Tuning a minibinder against biotin carboxyl carrier protein

The starting design was a 78-residue minibinder with a short strand and two helices. Its target was the biotin carboxyl carrier protein of acetyl-CoA carboxylase from the PVC group of bacteria. Nothing was measured in the lab: all structures and binding effects here are computational predictions.

Target sequence: MDILTIKQIVALMKDNDLAEFEVEEKGLRLSIKRSAAGEPRVAISAVPAALAPVAGAASGTAPGVAPAPVPAAAPAENAEEAKCVSVKSPIVGTFYRATSPDAEPFATVGQQVEAETVVCVIEAMKVMNEIKAETRGVVKKILVDNATAVQYGQTLMLIEPA

Starting binder: SHHMHMRVRPNRERPVSAALVRRTKRNIRKLRRYVRDLERAARRLGSEEIRFEAEFFRLFARNLKRVYRYYKRKKAAQ

The binder's strand paired with a target strand, with binder H5, R7 and R9 making backbone hydrogen bonds along target A19 to E24. The binder's first helix ran past target D15 and N16 toward M125, K126 and V92. Its second helix laid F56, F60 and L64 against a largely hydrophobic surface that included target I9, L12, L18 and F21.

A script chose the swaps, making each candidate from the best design so far, called the current lead. Swaps always refer to binder residues.

Candidate 1. K75Y changed a lysine near the end of the second helix that had no steady contact with the target. Predicted binding was about the same, and the starting design remained the current lead. The tyrosine found no partner either, probably because this position lay too far from the target.

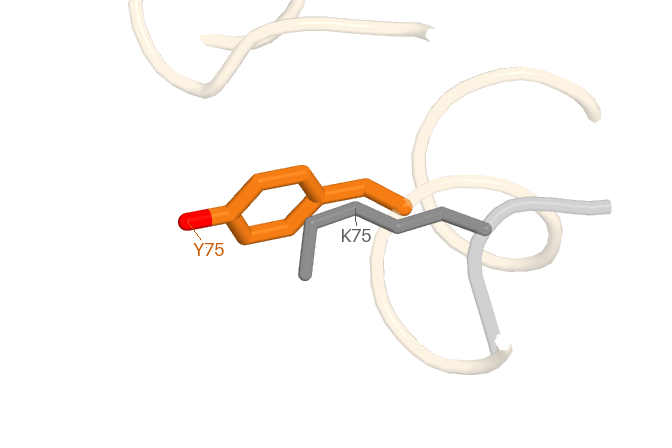
K75Y, with no target residue near enough to draw; close-ups show the old side chain in gray, the new one in orange and target residues in blue. Each close-up shows one of several predicted models, with close polar atoms joined by dashes; the discussion ignores those that don't recur across predictions.

Candidate 2. N27D altered a first-helix asparagine that hydrogen-bonded to target D15 and N16 and packed against N16. This design was predicted to bind better and became the current lead. The aspartate kept the N16 contacts, touched target L12 and formed a salt bridge with target K126, while binder L31 and F60 gained packing on target L12 and I9, respectively. Aspartate is nearly the same shape as asparagine, so it could add a charge without adding bulk. Pairing with K126 seems to have outweighed the cost of sitting near the negative D15.

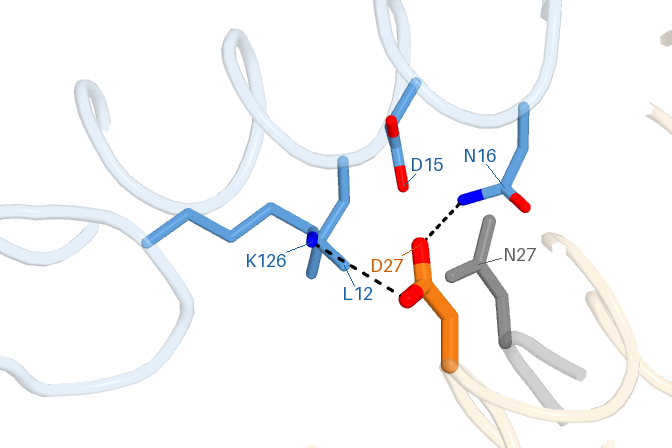
N27D among target L12, D15, N16 and K126.

Candidate 3. R14M+D27T replaced a loop arginine, salt-bridged to target D17 and close to target R34, and the aspartate that linked target N16 and K126. The candidate was predicted to bind more weakly and was dropped. M14 had no steady partner, T27 held only N16, and the packing recently gained by binder L31 and F60 disappeared. Losing the salt bridges is a likely cause, though the swaps' separate shares are unknown.

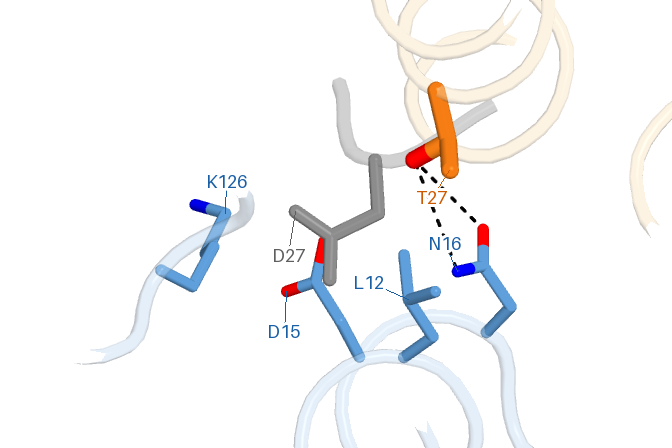
D27T beside target L12, D15, N16 and K126.

Candidate 4. In R23N+F57Y, the first-helix arginine had gripped target D15 through a salt bridge, packing and a hydrogen bond to its backbone. The second-helix phenylalanine had rested on target T5 and Q8. By the model, the result was less likely to bind, so the current lead stayed. N23 only grazed D15 and N16, and Y57 traded its packing for a hydrogen bond to Q8. Binder L31 and A41 also lost touch with target L12 and Y152. Asparagine was probably too short, and lacked the charge, to stand in for arginine, but the tyrosine may have contributed.

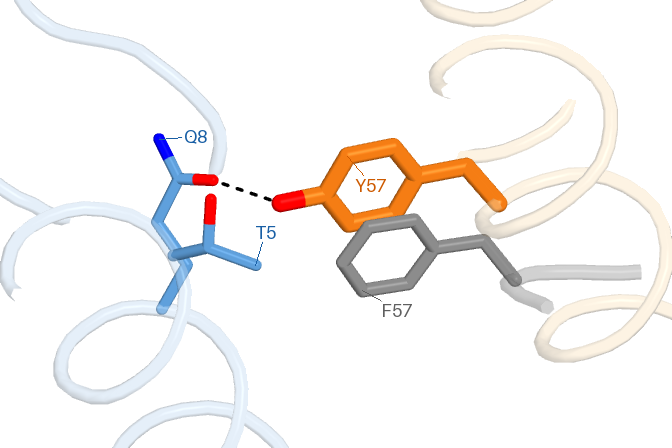
F57Y next to target T5 and Q8.

Candidate 5. L20I+R40E+F57Y changed F57, on target T5 and Q8, along with two first-helix residues: L20 lay against target N16 and D17, and R40 brushed target Q151. This combination was predicted to bind worse and was set aside. I20 kept the leucine's contacts, E40 had no steady ones, and Y57 again exchanged packing for a bond to Q8. The bridge from binder D27 to target K126 vanished, as did binder L31's contact with target L12. Tyrosine at 57 had now appeared in two setbacks, which made it a suspect without isolating it.

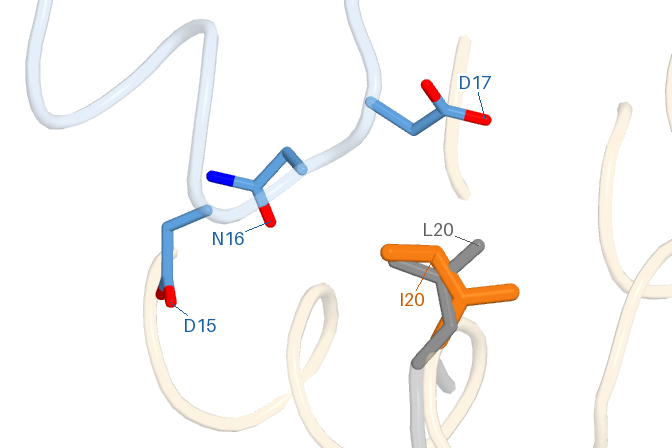
L20I near target D15, N16 and D17.

Candidate 6. E49D shortened a second-helix glutamate that only skimmed target S59. Predicted binding hardly moved, and the swap was not kept. The aspartate made no steady contact, suggesting there had been little to lose here.

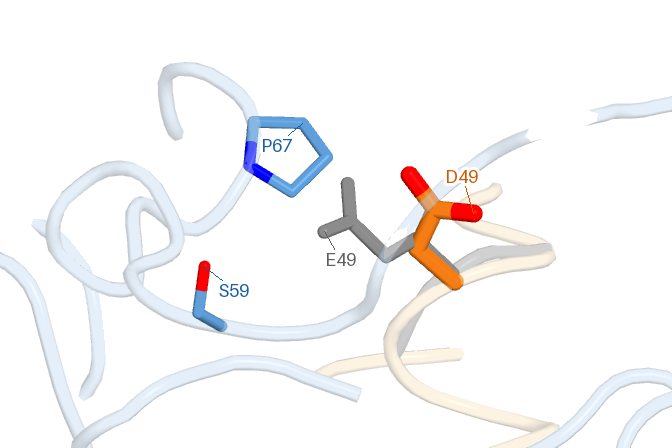
E49D with target S59 and P67.

Candidate 7. R26E+F52Y reversed the charge of a first-helix arginine that paired with target D15 near target K126, and added a hydroxyl to a second-helix ring packed on target E25. The model found it about as likely to bind as the current lead, which stayed. E26 had no lasting partner, while Y52 kept its packing and added a hydrogen bond to E25. Giving up an attraction to D15 along with a repulsion from K126 may have roughly balanced out.

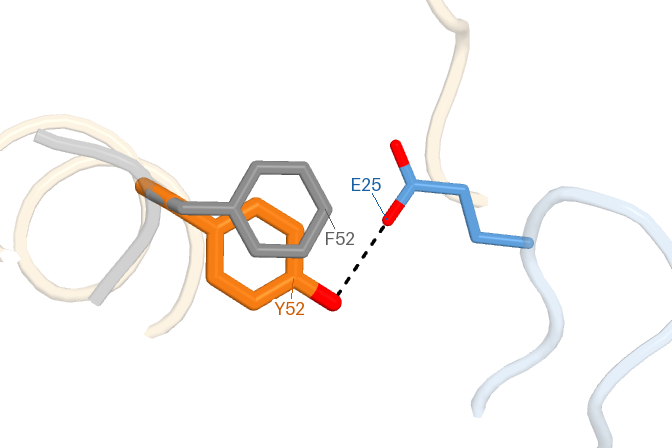
F52Y alongside target E25.

Candidate 8. R7K changed a strand residue whose backbone hydrogen-bonded to that of target E22. Binding was predicted to be much the same, so the arginine was retained. The lysine preserved the backbone bond, although binder F52 lost its packing on target E25. Strand pairing uses main-chain atoms, which probably explains the tolerance.

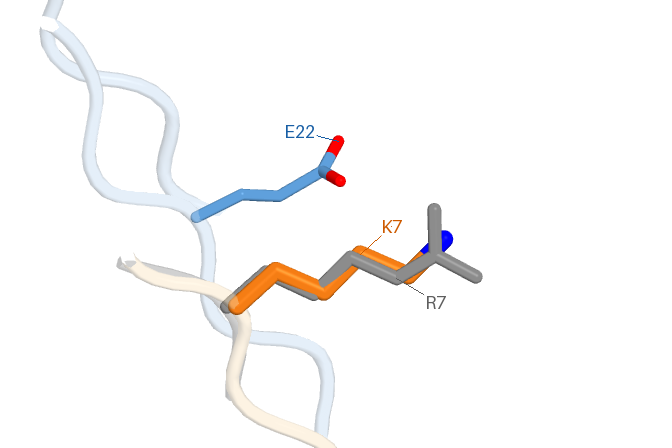
R7K opposite target E22.

Candidate 9. K30E+F56I made one change in each helix. K30 had sat close to the like-charged target K126, and F56 had spread across target M1, T5, I9, F21 and V23. The pair was predicted to bind more tightly and became the current lead. E30 formed a salt bridge with K126, I56 touched only M1, and binder Y34 gained a hydrogen bond to target Q8. Turning repulsion into attraction is the simplest explanation. The smaller isoleucine might instead have let the helices settle differently, and neither swap was tested alone.

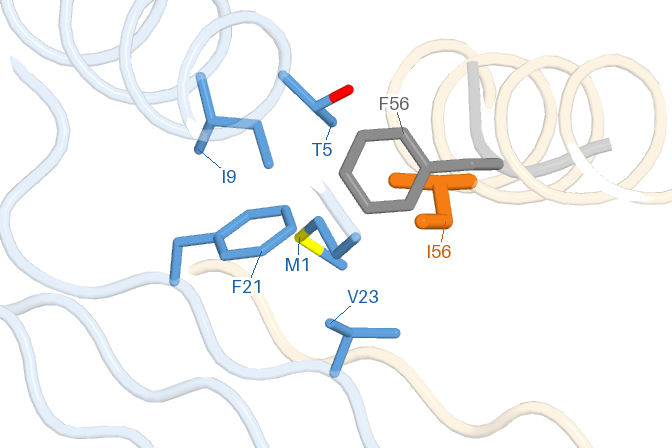
F56I against target M1, T5, I9, F21 and V23.

Candidate 10. D37K+L45E altered first-helix residues that packed on target V92 and Y152, respectively. The design was predicted to bind worse and was discarded. K37 now lay against target N129, and E45 only grazed target K126. Binder D27 and E30 both lost their bridges to K126, binder L31 left target M125, and D27 bonded to Y152 instead. So many changed partners suggest that the binder had shifted, perhaps because a charge at 45 suited the aromatic Y152 poorly.

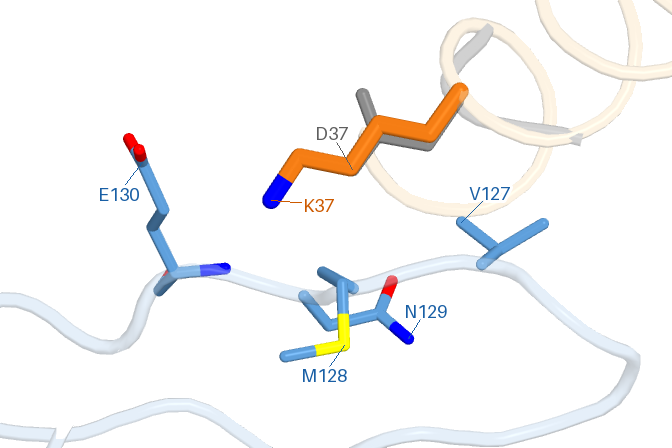
D37K near target V127, M128, N129 and E130, with the old binder laid onto the new pose.

Candidate 11. N11Y enlarged a loop residue that touched target D17 and shared a backbone hydrogen bond with it. Predicted binding was essentially unchanged, and the swap was left behind. The tyrosine kept those contacts, reached target L18, A19, R34 and S35, and hydrogen-bonded to the backbone of S35. The contacts do not explain why this wider footprint brought no gain.

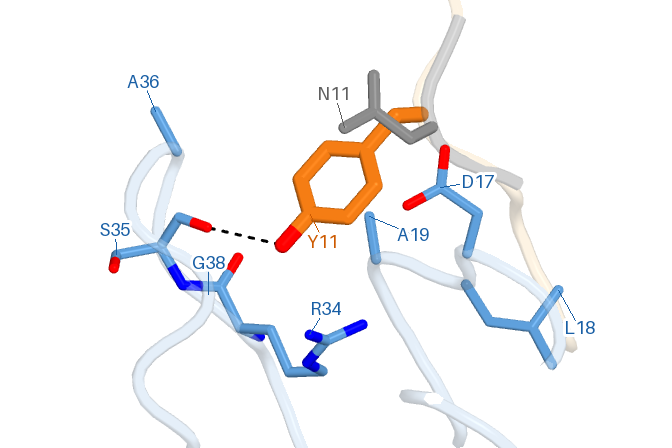
N11Y with target D17, L18, A19, R34 and S35, the old binder laid onto the new pose.

Candidate 12. R7Y+D27W introduced two aromatic rings. In the current lead, R7 had both a backbone bond and a salt bridge to target E22, while D27 contacted target L12, N16 and K126. The model rated this candidate less likely to bind, and it went no further. Y7 kept the backbone bond and leaned on target E20. W27 covered target L12, D15, N16, M125 and K126 and hydrogen-bonded to D15. However, the salt bridges at 7 and 27 were gone, as were those from binder R23 to D15 and binder E30 to K126. The bulky tryptophan probably disturbed the charge pairs around it.

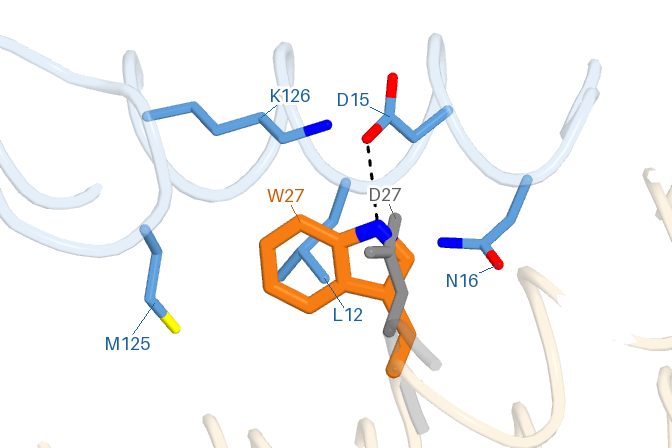
D27W among target L12, D15, N16, M125 and K126.

Candidate 13. R23L put a leucine in place of the arginine that held target D15 by both side chain and backbone. It was predicted to bind far worse and was rejected. The model could not place the binder with confidence, so no new contacts could be read. Leucine offers neither a charge nor a side-chain hydrogen bond, and this lone swap, together with the earlier R23N, points to the arginine as an anchor.

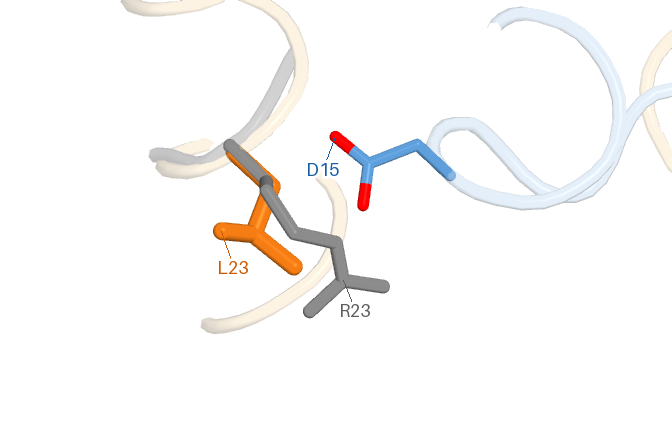
R23L by target D15, with the variant laid onto the earlier design's pose.

Candidate 14. E53H+I56F+F57W reworked the second helix, where E53 brushed target T5 and Q8, I56 touched target M1, and F57 packed on target T5, Q8 and I9. The trio was predicted to bind more weakly and was not adopted. H53 made only glancing contacts, F56 regained its original spread, and W57 reached target Q8, I9, L12 and M125. Meanwhile, binder Y34 lost its bond to Q8 and binder F60 left target L18. Two large neighboring rings may have crowded the interface.

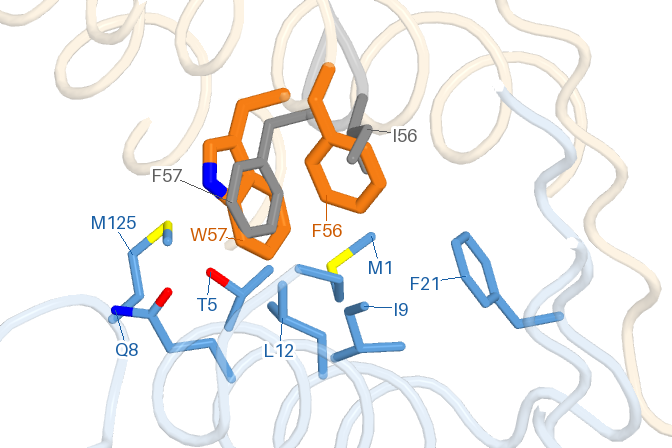
F57W and I56F against target M1, T5, Q8, I9, L12, F21 and M125.

Candidate 15. S47Y+L64R changed a loop serine with no steady target contact and a second-helix leucine packed on target N16 and L18. By the model, this design was far less likely to bind, and the current lead held. Y47 found no partner, while R64 packed on and hydrogen-bonded to N16 but lost L18. Placing a charge at a hydrophobic contact is the likelier cause, although an effect of Y47 on the binder's loop cannot be excluded.

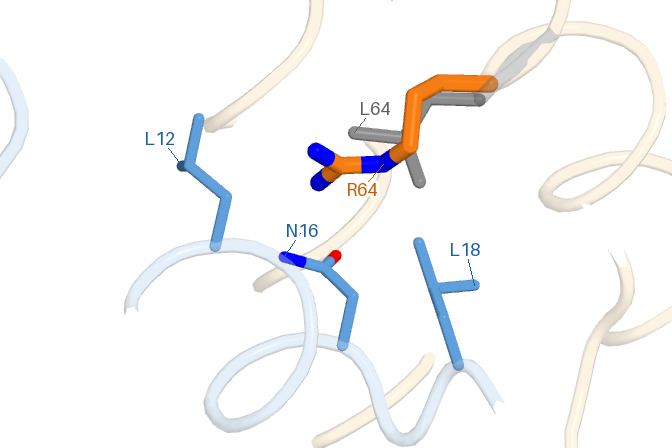
L64R beside target L12, N16 and L18.

Candidate 16. R7M+T24V+E53D replaced the arginine paired with target E22, a first-helix threonine that packed on and hydrogen-bonded to target N16, and the glutamate skimming target T5 and Q8. Predicted binding stayed about level, and none of the swaps carried forward. M7 kept the backbone bond without the salt bridge, and V24 kept only the packing. D53 hydrogen-bonded to T5 but sat near the negative target D2. The lost polar contacts appear to have been dispensable, unless the new bond made up for them.

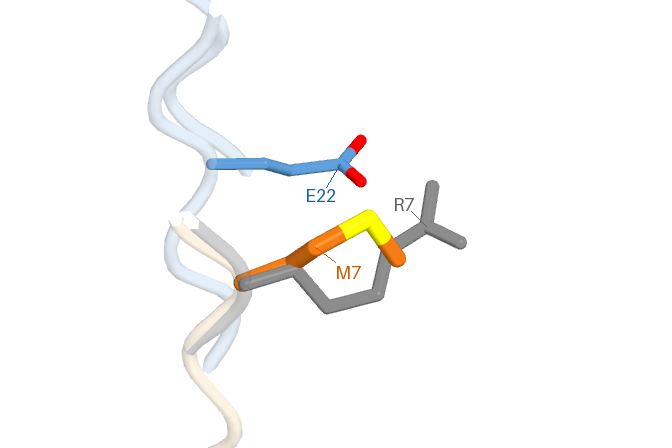
R7M across from target E22.

Candidate 17. L31M+L45Y+E53N changed the leucine on target L12 and M125, the leucine on target Y152, and the glutamate near target T5 and Q8. It was predicted to bind about as well as the current lead and did not replace it. M31 kept the same partners, and N53 grazed target D2 and T5. Y45 packed on Y152 and hydrogen-bonded to its backbone, while binder R44 lost such a bond. Positions 31 and 45 seemed to accept other side chains that preserved their packing.

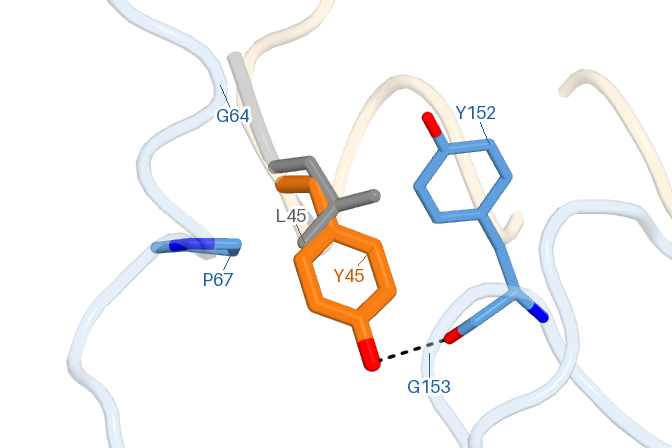
L45Y near target G64, P67, Y152 and G153.

Candidate 18. R51A+F57H+Y71K fell entirely on the second helix. R51 had no steady target contact, F57 packed on target T5, Q8 and I9, and Y71 hydrogen-bonded to the backbone of target N16 and D17. The design was predicted to bind better and became the current lead. A51 made no steady contact, H57 packed on T5 while hydrogen-bonding to Q8, and K71 kept the bond to N16. Binder E30 gained packing on target M125, and binder F52 and E53 on target M1. A compact polar ring may suit T5 and Q8, since it kept packing that tyrosine had lost, but the credit belongs to the three swaps together.

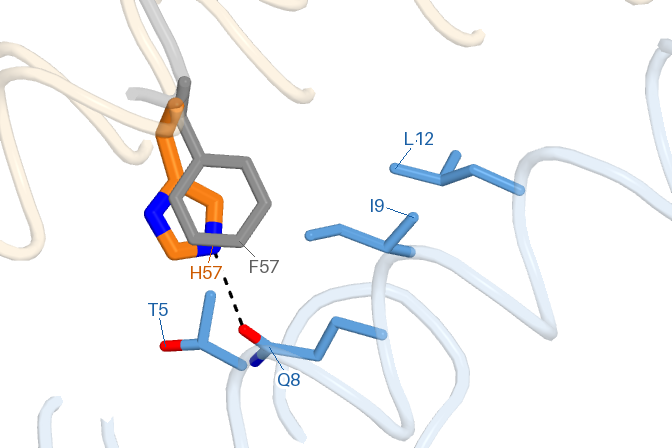
F57H with target T5, Q8, I9 and L12.

That last candidate was the best overall, carrying N27D+K30E+R51A+F56I+F57H+Y71K. It was predicted to bind far better than the starting design, with a confidently modelled interface.

Final binder: SHHMHMRVRPNRERPVSAALVRRTKRDIRELRRYVRDLERAARRLGSEEIAFEAEIHRLFARNLKRVYRYKKRKKAAQ

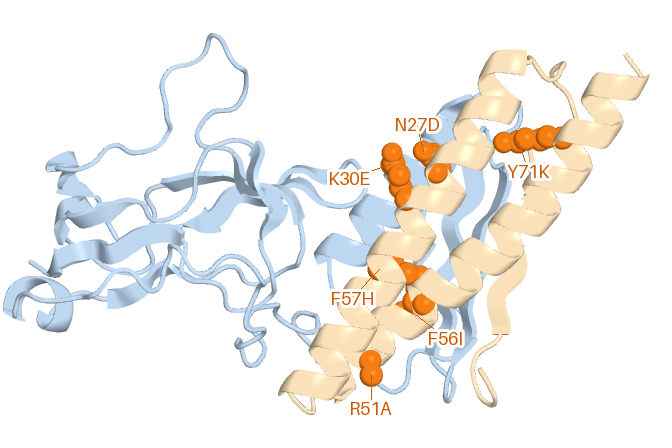
The final complex, with the target in pale blue, the binder in pale orange and side chains that differ from the start as orange spheres.

For this target, the predictions favor a binder strand paired along target A19 to E24, with some side-chain freedom at binder position 7. They favor arginine at binder 23 to hold target D15, and aspartate at 27 to link target N16 and K126. Glutamate at 30 belonged to a favorable pair of swaps, though in the final model it packed on target M125 without bridging to K126.

Around these charges, the predictions favor hydrophobic side chains at binder 31, 60 and 64 over target L12, L18, F21 and M125, and an uncharged one at 45 against target Y152. Position 60 was never varied, so its role rests on contacts alone. Isoleucine at 56 and histidine at 57 suited the start of the target chain, though each arrived with other swaps.

The predictions argue most clearly against removing binder R23 and, on evidence from combined swaps, against a charge at 64 or 45, tryptophan at 27, and tyrosine or tryptophan at 57. Well-placed charges and side chains of modest size generally fared better in the model than a larger footprint.